The target was a bacterial 8-oxo-dGTP diphosphatase, an enzyme that clears an oxidized nucleotide before it can enter DNA. Its site comprised a helix face and neighbouring strands and loops, where a hydrophobic patch lay among glutamates and arginines.

Target sequence: MCADRTTIVVAALLCEQARLLICQRAPTGEFPNKWEFPGGKLEPGEDPQAALRRELFEELAILAEIGEEVWRTEHQYPGYPPVRLLFFAVRSYSGTVENRVFQQVRWTALPDLVSYDFLEADRPLVESLASGEMLLSECEKPQS

Starting minibinder, 77 residues: NNLTPEEVAEVKRRLKSLTKKSFLAANRGEITDELIDGYTYEAMRLINYFRGNGEYAKAAKEFEILMLYLRHVLAAQ

Co-folded model of the target and the binder:
């Protein structure tokens, strides 16, 4: 009997002044040039919020206070194990966002999200955010 | 003191590994003064390879943020 092969991935909805940080994958490797939210896979024994805190530091040089899980989905790309994606709001962070791993990063107004070629698994969330069906309280805060 | 690209990459890999170990230890509630002191020593040794170029300031800033985080975790355990 095969063990459960579902991969758990965590991702951040990092929002400032109604703009979300979105990230473009490298032009080589898996899913080239697709857009995604910053995050990554859990390490063994790691809880989801701790994993996301680590990933945001590794990818963007920020130390984040991770909020609630606000969206989840399951998806299976052809030829890949199933993934369970957990999306968390970010309450606050320290440090300055630096792109350390992505082709590019962009602060993007919510209605404009639909103009980006996101990974298929992310599209329902992107559409919900862009339409205003899903609301993020962190997007409503004034910039300090 | 010009580092080769390979030497820069190796130092960055070791700093990244130390960073990952720090977050995993914090997640497990395993932060101690001794662990922070050891991580600080190793990180400073690695960062000193960048002395005299722009990588030094960047690495030092990131390390400072990380060590402040570990101190907060220790205080909260």
């Amino acid at each position: 009997m095969c063990a459960d092969r579902t991969t758990i991935v965590v991702a951040a909805l990092l929002c400032e002044q109604a703009r979300l940080l979105i990230c473009q994958r490298a032009p080589t490797g898996e899913f080239p040039n697709k857009w995604e939210f910053p995050g990554g896979k859990l390490e063994p024994g790691e809880d989801p919020q701790a994993a996301l805190r680590r990933e945001l530091f590794e990818e963007l040089a920020i130390l984040a206070e991770i909020g609630e899980e606000v969206w989840r989905t399951e998806h299976q790309y052809p030829g890949y194990p199933p993934v369970r994606l957990l999306f968390f709001a970010v309450r606050s962070y320290s440090g300055t966002v630096e792109n350390r791993v992505f082709q590019q990063v962009r602060w993007t107004a919510l209605p404009d999200l639909v103009s980006y070629d996101f990974l298929e698994a992310d599209r329902p969330l992107v559409e919900s955010l862009a339409s205003g069906e899903m609301l993020l309280s962190e997007c409503e805060k004034p910039q300090s | 003191n010009n580092l080769t690209p390979e030497e820069v990459a190796e130092v960055k890999r070791r700093l990244k590994s130390l960073t990952k170990k720090s977050f995993l230890a914090a997640n497990r509630g395993e932060i101690t003064d001794e662990l922070i002191d050891g991580y600080t020593y190793e990180a400073m040794r690695l960062i000193n390879y960048f002395r005299g170029n722009g990588e030094y300031a960047k690495a030092a800033k990131e390390f400072e943020i990380l060590m402040l985080y570990l101190r907060h975790v220790l205080a909260a355990q």

All structures, and all gains and losses in binding, were computational estimates rather than measurements.

At the start, binder helices 1 and 3 formed the interface. Binder Thr19, Phe23, Ile65 and Tyr69 covered the patch around target Phe57 and Leu63, while binder Lys20 and Glu62 made salt bridges to target Glu43 and Arg100, respectively. Each candidate was built from and compared with the incumbent, the best design so far.

The first candidate, I65V, shortened a helix 3 isoleucine that rested on target Phe57. The edit was a predicted loss for binding and was dropped. Valine touched target Leu63 instead, suggesting that the missing carbon had helped reach the aromatic ring.

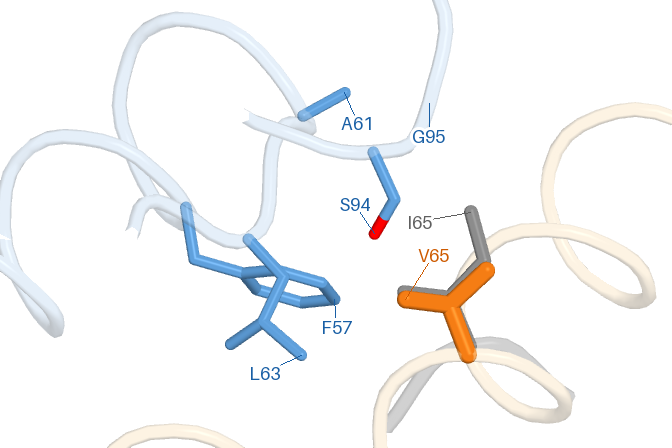
I65V, with the old side chain gray, the new one orange, and target residues including Phe57, Ala61 and Leu63 blue. Dashes in these pictures mark polar contacts in a single prediction; the description keeps to bonds found in a majority of the models.

F23P+Y69I replaced two binder aromatics: Phe23 in helix 1, which lay against target Arg53, Arg54, Phe57 and Leu63, and Tyr69 in helix 3, which met Arg53 and Leu63. Given this pair, binding was expected to be greatly diminished. The binder could not be placed reliably. Proline may have disturbed the helix, but neither edit could be blamed alone.

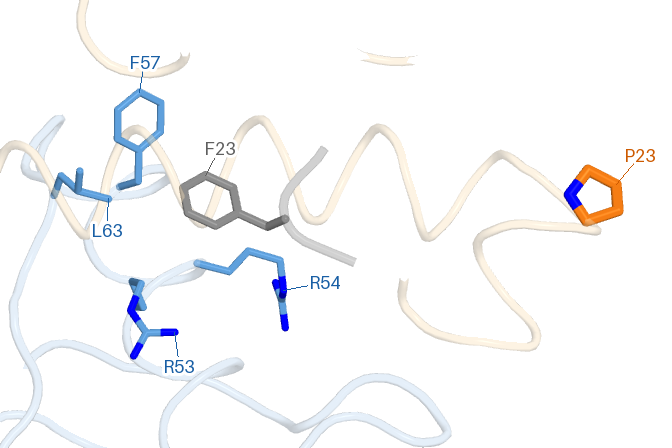
F23P, laid onto the incumbent's pose, with target Arg53, Arg54, Phe57 and Leu63.

N27D put a charge on helix 1 where asparagine touched target Glu46 and Ala50. The target was predicted to find this candidate a far looser partner. No dependable binding arrangement emerged, perhaps because the carboxylate was repelled by Glu46.

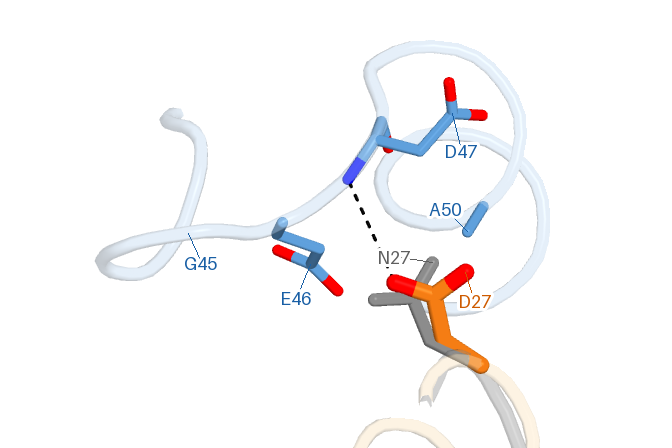
N27D beside target Gly45, Glu46, Asp47 and Ala50.

R71Q neutralized a helix 3 arginine that had no lasting contact with the target. Modelled recognition improved, and this candidate became the incumbent. Glutamine also stayed clear of the target, although binder Lys61 gained a hydrogen bond to target Thr96. Any benefit was presumably indirect.

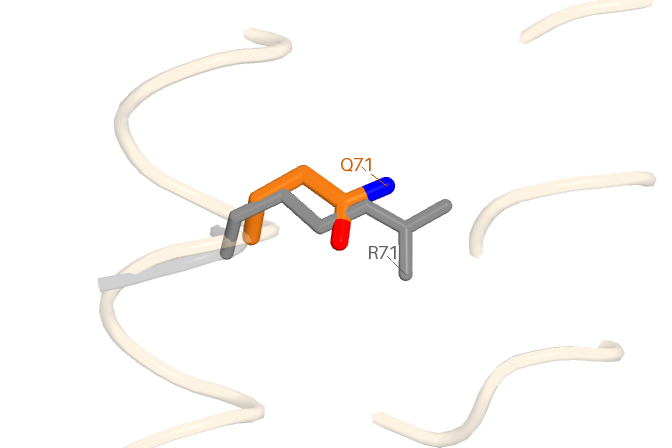
R71Q, with no target residue near enough to draw.

Y69D exchanged the binder ring lying against target Arg53 and Leu63 for a short acid. Bearing this substitution, the binder was computed to bind much less strongly. Its position became uncertain; a possible attraction to the arginine apparently could not replace the ring's broad surface.

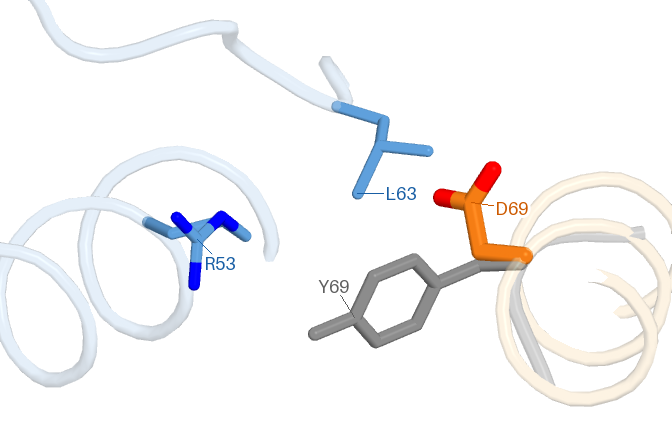
Y69D, laid onto the incumbent's pose, with target Arg53 and Leu63.

Y69Q offered the same target residues a longer, neutral side chain. What it produced was far weaker predicted binding. Again no pose could be trusted, which suggested that losing the ring mattered more than adding a charge.

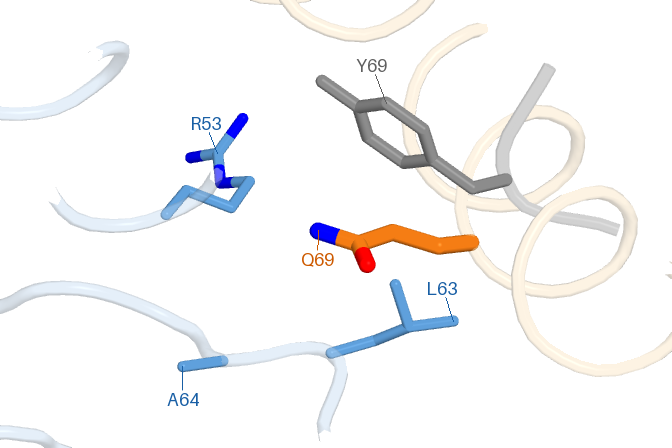
Y69Q near target Arg53, Leu63 and Ala64.

K20N+F23Q placed amides at two helix 1 positions. Binder Lys20 had paired with target Glu43 while lying near the like-charged Arg54, and binder Phe23 had covered the hydrophobic patch. The combination was a large computed loss for binding. No clear docking position remained, plausibly because a salt bridge and an aromatic anchor went together, though their shares could not be separated.

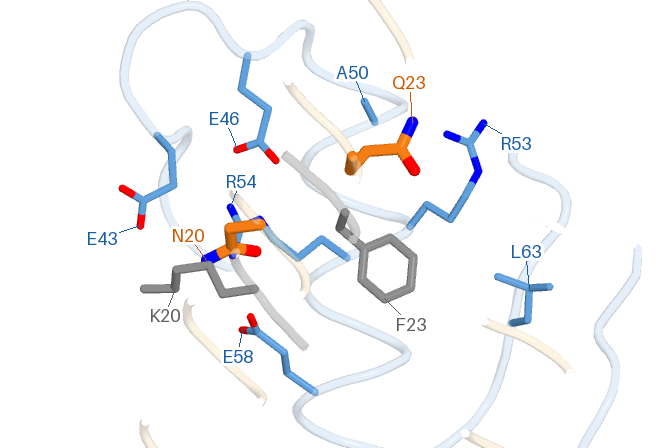
K20N+F23Q, laid onto the incumbent's pose, with target residues including Glu43, Arg53, Arg54 and Leu63.

N27H introduced a ring where the incumbent's asparagine touched target Ala50. With this edit, expected binding was sharply diminished. The complex was poorly defined, possibly because histidine was too bulky for this spot.

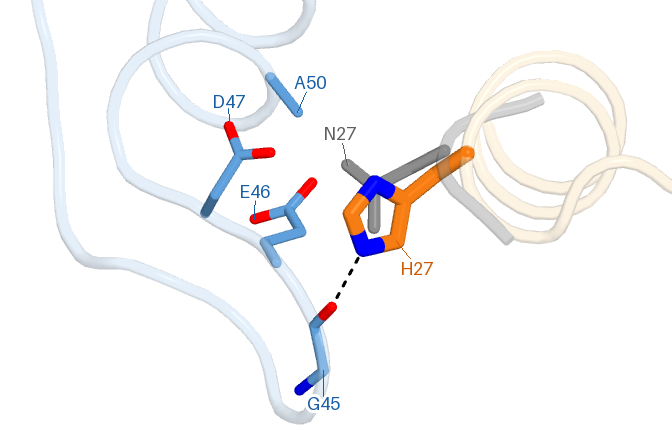
N27H beside target Gly45, Glu46, Asp47 and Ala50.

F23V substituted a small branched side chain for the binder ring spanning target Arg53, Arg54, Phe57 and Leu63. The candidate was a looser partner in the prediction. Valine reached only Arg54, and the binder shifted. Its Arg28 and Lys61 found hydrogen bonds to the target backbone, but its Glu62 lost target Arg100 and its Leu66 left target Phe57. The ring seemed to help seat both helices.

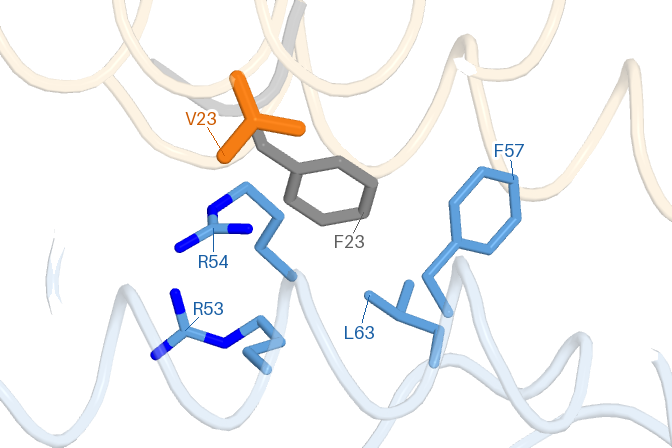
F23V with target Arg53, Arg54, Phe57 and Leu63.

L66I moved the branch point of a helix 3 side chain touching target Phe57. Predicted recognition deteriorated. Isoleucine kept that contact, but binder Phe23 lost target Arg53, hinting that side-chain shape here influenced the neighbouring fit.

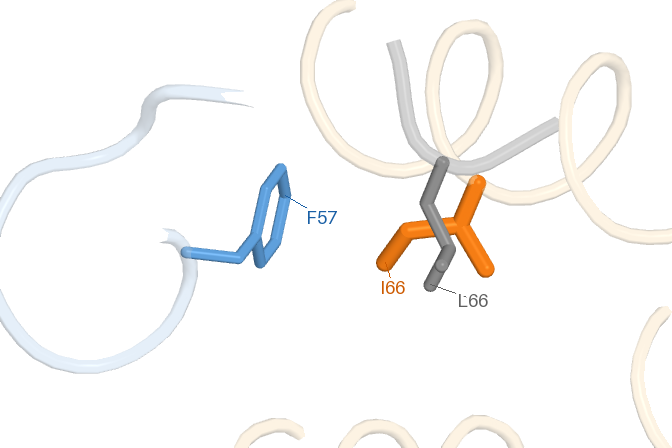
L66I next to target Phe57.

E62R+H72Y altered helix 3, where Glu62 formed a salt bridge with target Arg100 and His72 had no persistent target contact. Carrying both, the binder was predicted to bind much more strongly, and it became the incumbent. Binder Arg62 paired with target Glu98 and lay against Ala61 and Arg100, despite the latter's like charge. Binder Tyr72 showed no steady contact. The new salt bridge may have helped, but neither edit was tested alone.

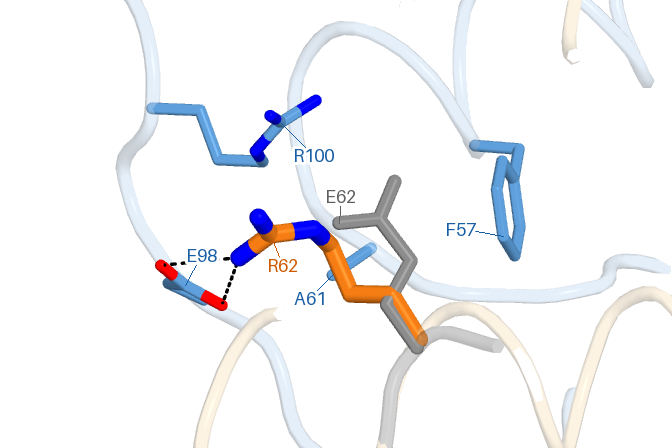
E62R among target Phe57, Ala61, Glu98 and Arg100.

L24R brought a positive charge to helix 1 where leucine leaned on target Glu43 and Glu46. The result was weaker modelled binding. Arginine formed a salt bridge with Glu43 but gave up the leucine's packing. Binder Lys20 gained a bridge to target Glu58, yet it and Asn27 also lost packing. Charge pairing apparently did not repay the poorer fit.

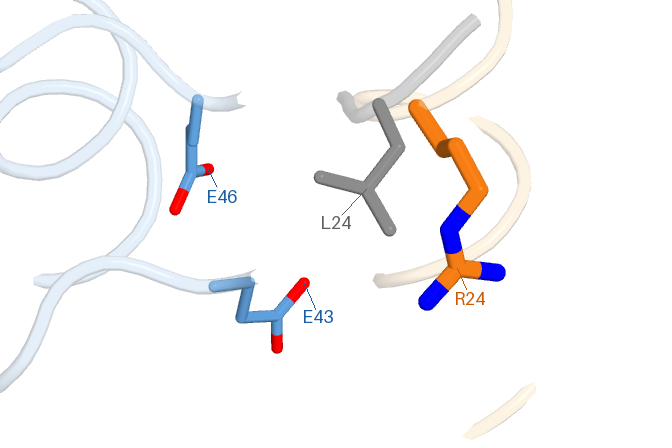
L24R with target Glu43 and Glu46.

N27D was then tried in this newer incumbent, whose asparagine still touched target Ala50. It was a heavy predicted loss for binding. Aspartate kept that contact and hydrogen-bonded to the backbone of target Asp47, but placing an acid near Glu46 and Asp47 probably cost more.

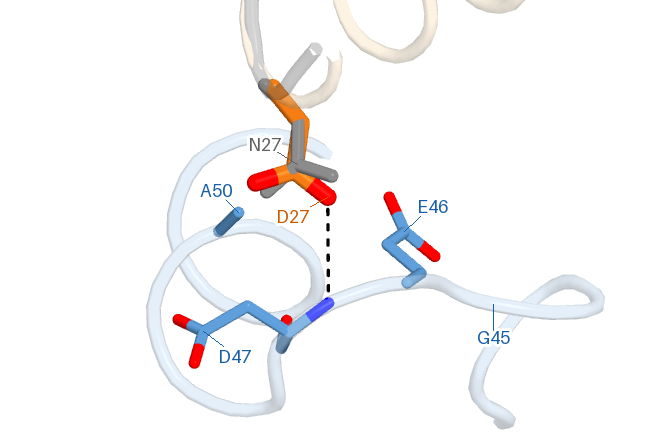
N27D in the newer incumbent, with target Glu46, Asp47 and Ala50.

L24V shortened the binder leucine that met target Glu43 and Glu46. Given this edit, binding was expected to fall steeply. Valine held no regular contact, and binder Lys20 and Asn27 again lost packing. Leucine seemed to supply the nonpolar reach needed to meet the glutamates' carbon chains.

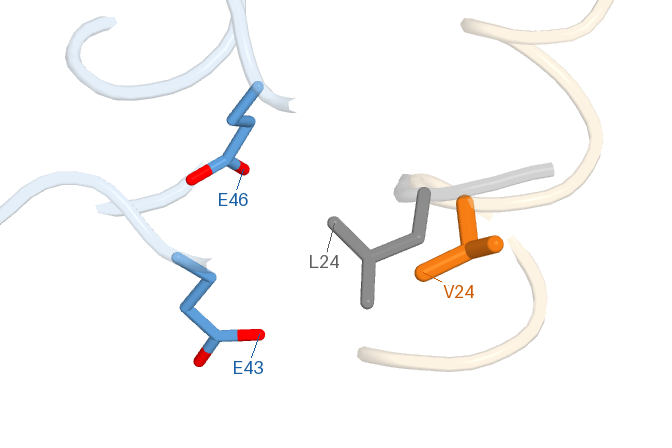
L24V with target Glu43 and Glu46.

F23L kept a hydrophobic side chain where the binder's ring touched target Arg53, Arg54, Phe57 and Leu63. The target was predicted to find it a much looser partner. Leucine retained Arg54 and Phe57 but missed Arg53 and Leu63. As with valine, hydrophobicity without the ring's breadth appeared insufficient, despite added contacts elsewhere.

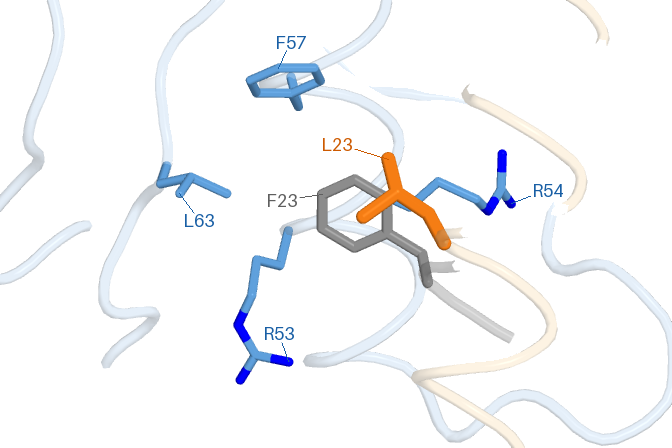
F23L with target Arg53, Arg54, Phe57 and Leu63.

N27H was also revisited, replacing the binder asparagine beside target Ala50. Computed recognition deteriorated greatly. Histidine touched target Glu46 and Ala50 and hydrogen-bonded to the Gly45 backbone, so the contacts did not explain the loss.

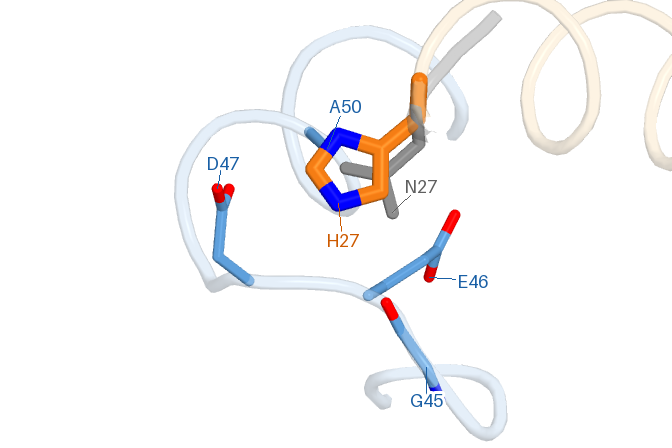
N27H in the newer incumbent, with target Gly45, Glu46 and Ala50.

R62G removed the helix 3 side chain that paired with target Glu98 and touched Ala61 and Arg100. With glycine, the binder was predicted to bind more strongly, and the edit was kept. Gly62 made no stable contact, and the pose shifted. Binder Arg28 and Lys61 gained hydrogen bonds to the backbones of target Pro44 and Thr96, while binder Phe23, Asn27 and Leu66 lost target Arg53, Ala50 and Phe57, respectively. Removing bulk and positive charge beside Arg100 may have let the helices settle differently.

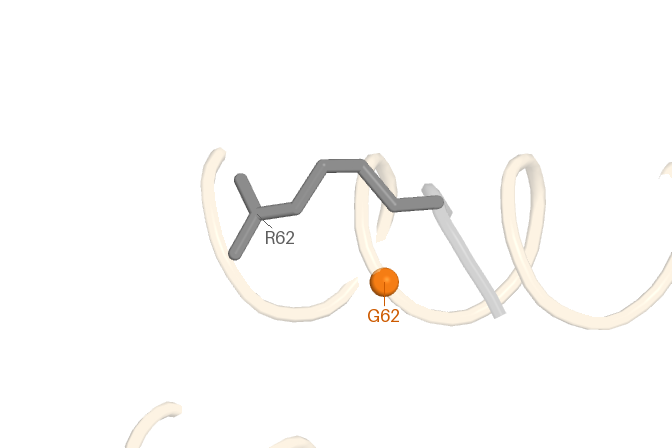
R62G, with the old binder laid onto the new pose and no target residue near enough to draw.

The best design overall carried R62G+R71Q+H72Y, with a confidently modelled interface and far better predicted binding than the start.

Final sequence: NNLTPEEVAEVKRRLKSLTKKSFLAANRGEITDELIDGYTYEAMRLINYFRGNGEYAKAAKGFEILMLYLQYVLAAQ

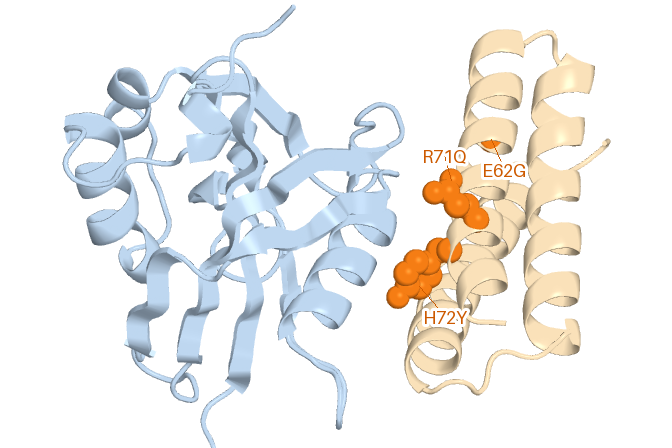
The final complex, with the target pale blue, the binder pale orange and side chains differing from the start as orange spheres.

For this target, the predictions favored a broad aromatic at binder position 23 over target Phe57 and Leu63, supported by Thr19 and a full-length isoleucine at 65. Along the acidic loop, they favored leucine at 24 and a small neutral amide at 27, with binder Lys20 paired to target Glu43. In the final pose, binder Arg28, Lys61 and Glu64 hydrogen-bonded to the target backbone and Leu68 met target Ser94. Binder Tyr72 lay against target Arg53 and Leu63 and hydrogen-bonded to the arginine, although its own contribution was never isolated.

The predictions also preferred glycine to arginine at binder position 62 and glutamine to arginine at 71. They favored keeping Leu66 and Tyr69 when those were tested, though neither held a steady contact in the final pose. They disfavored shrinking the hydrophobic anchors, placing an acid or histidine at 27, and trading close packing at 24 for a salt bridge.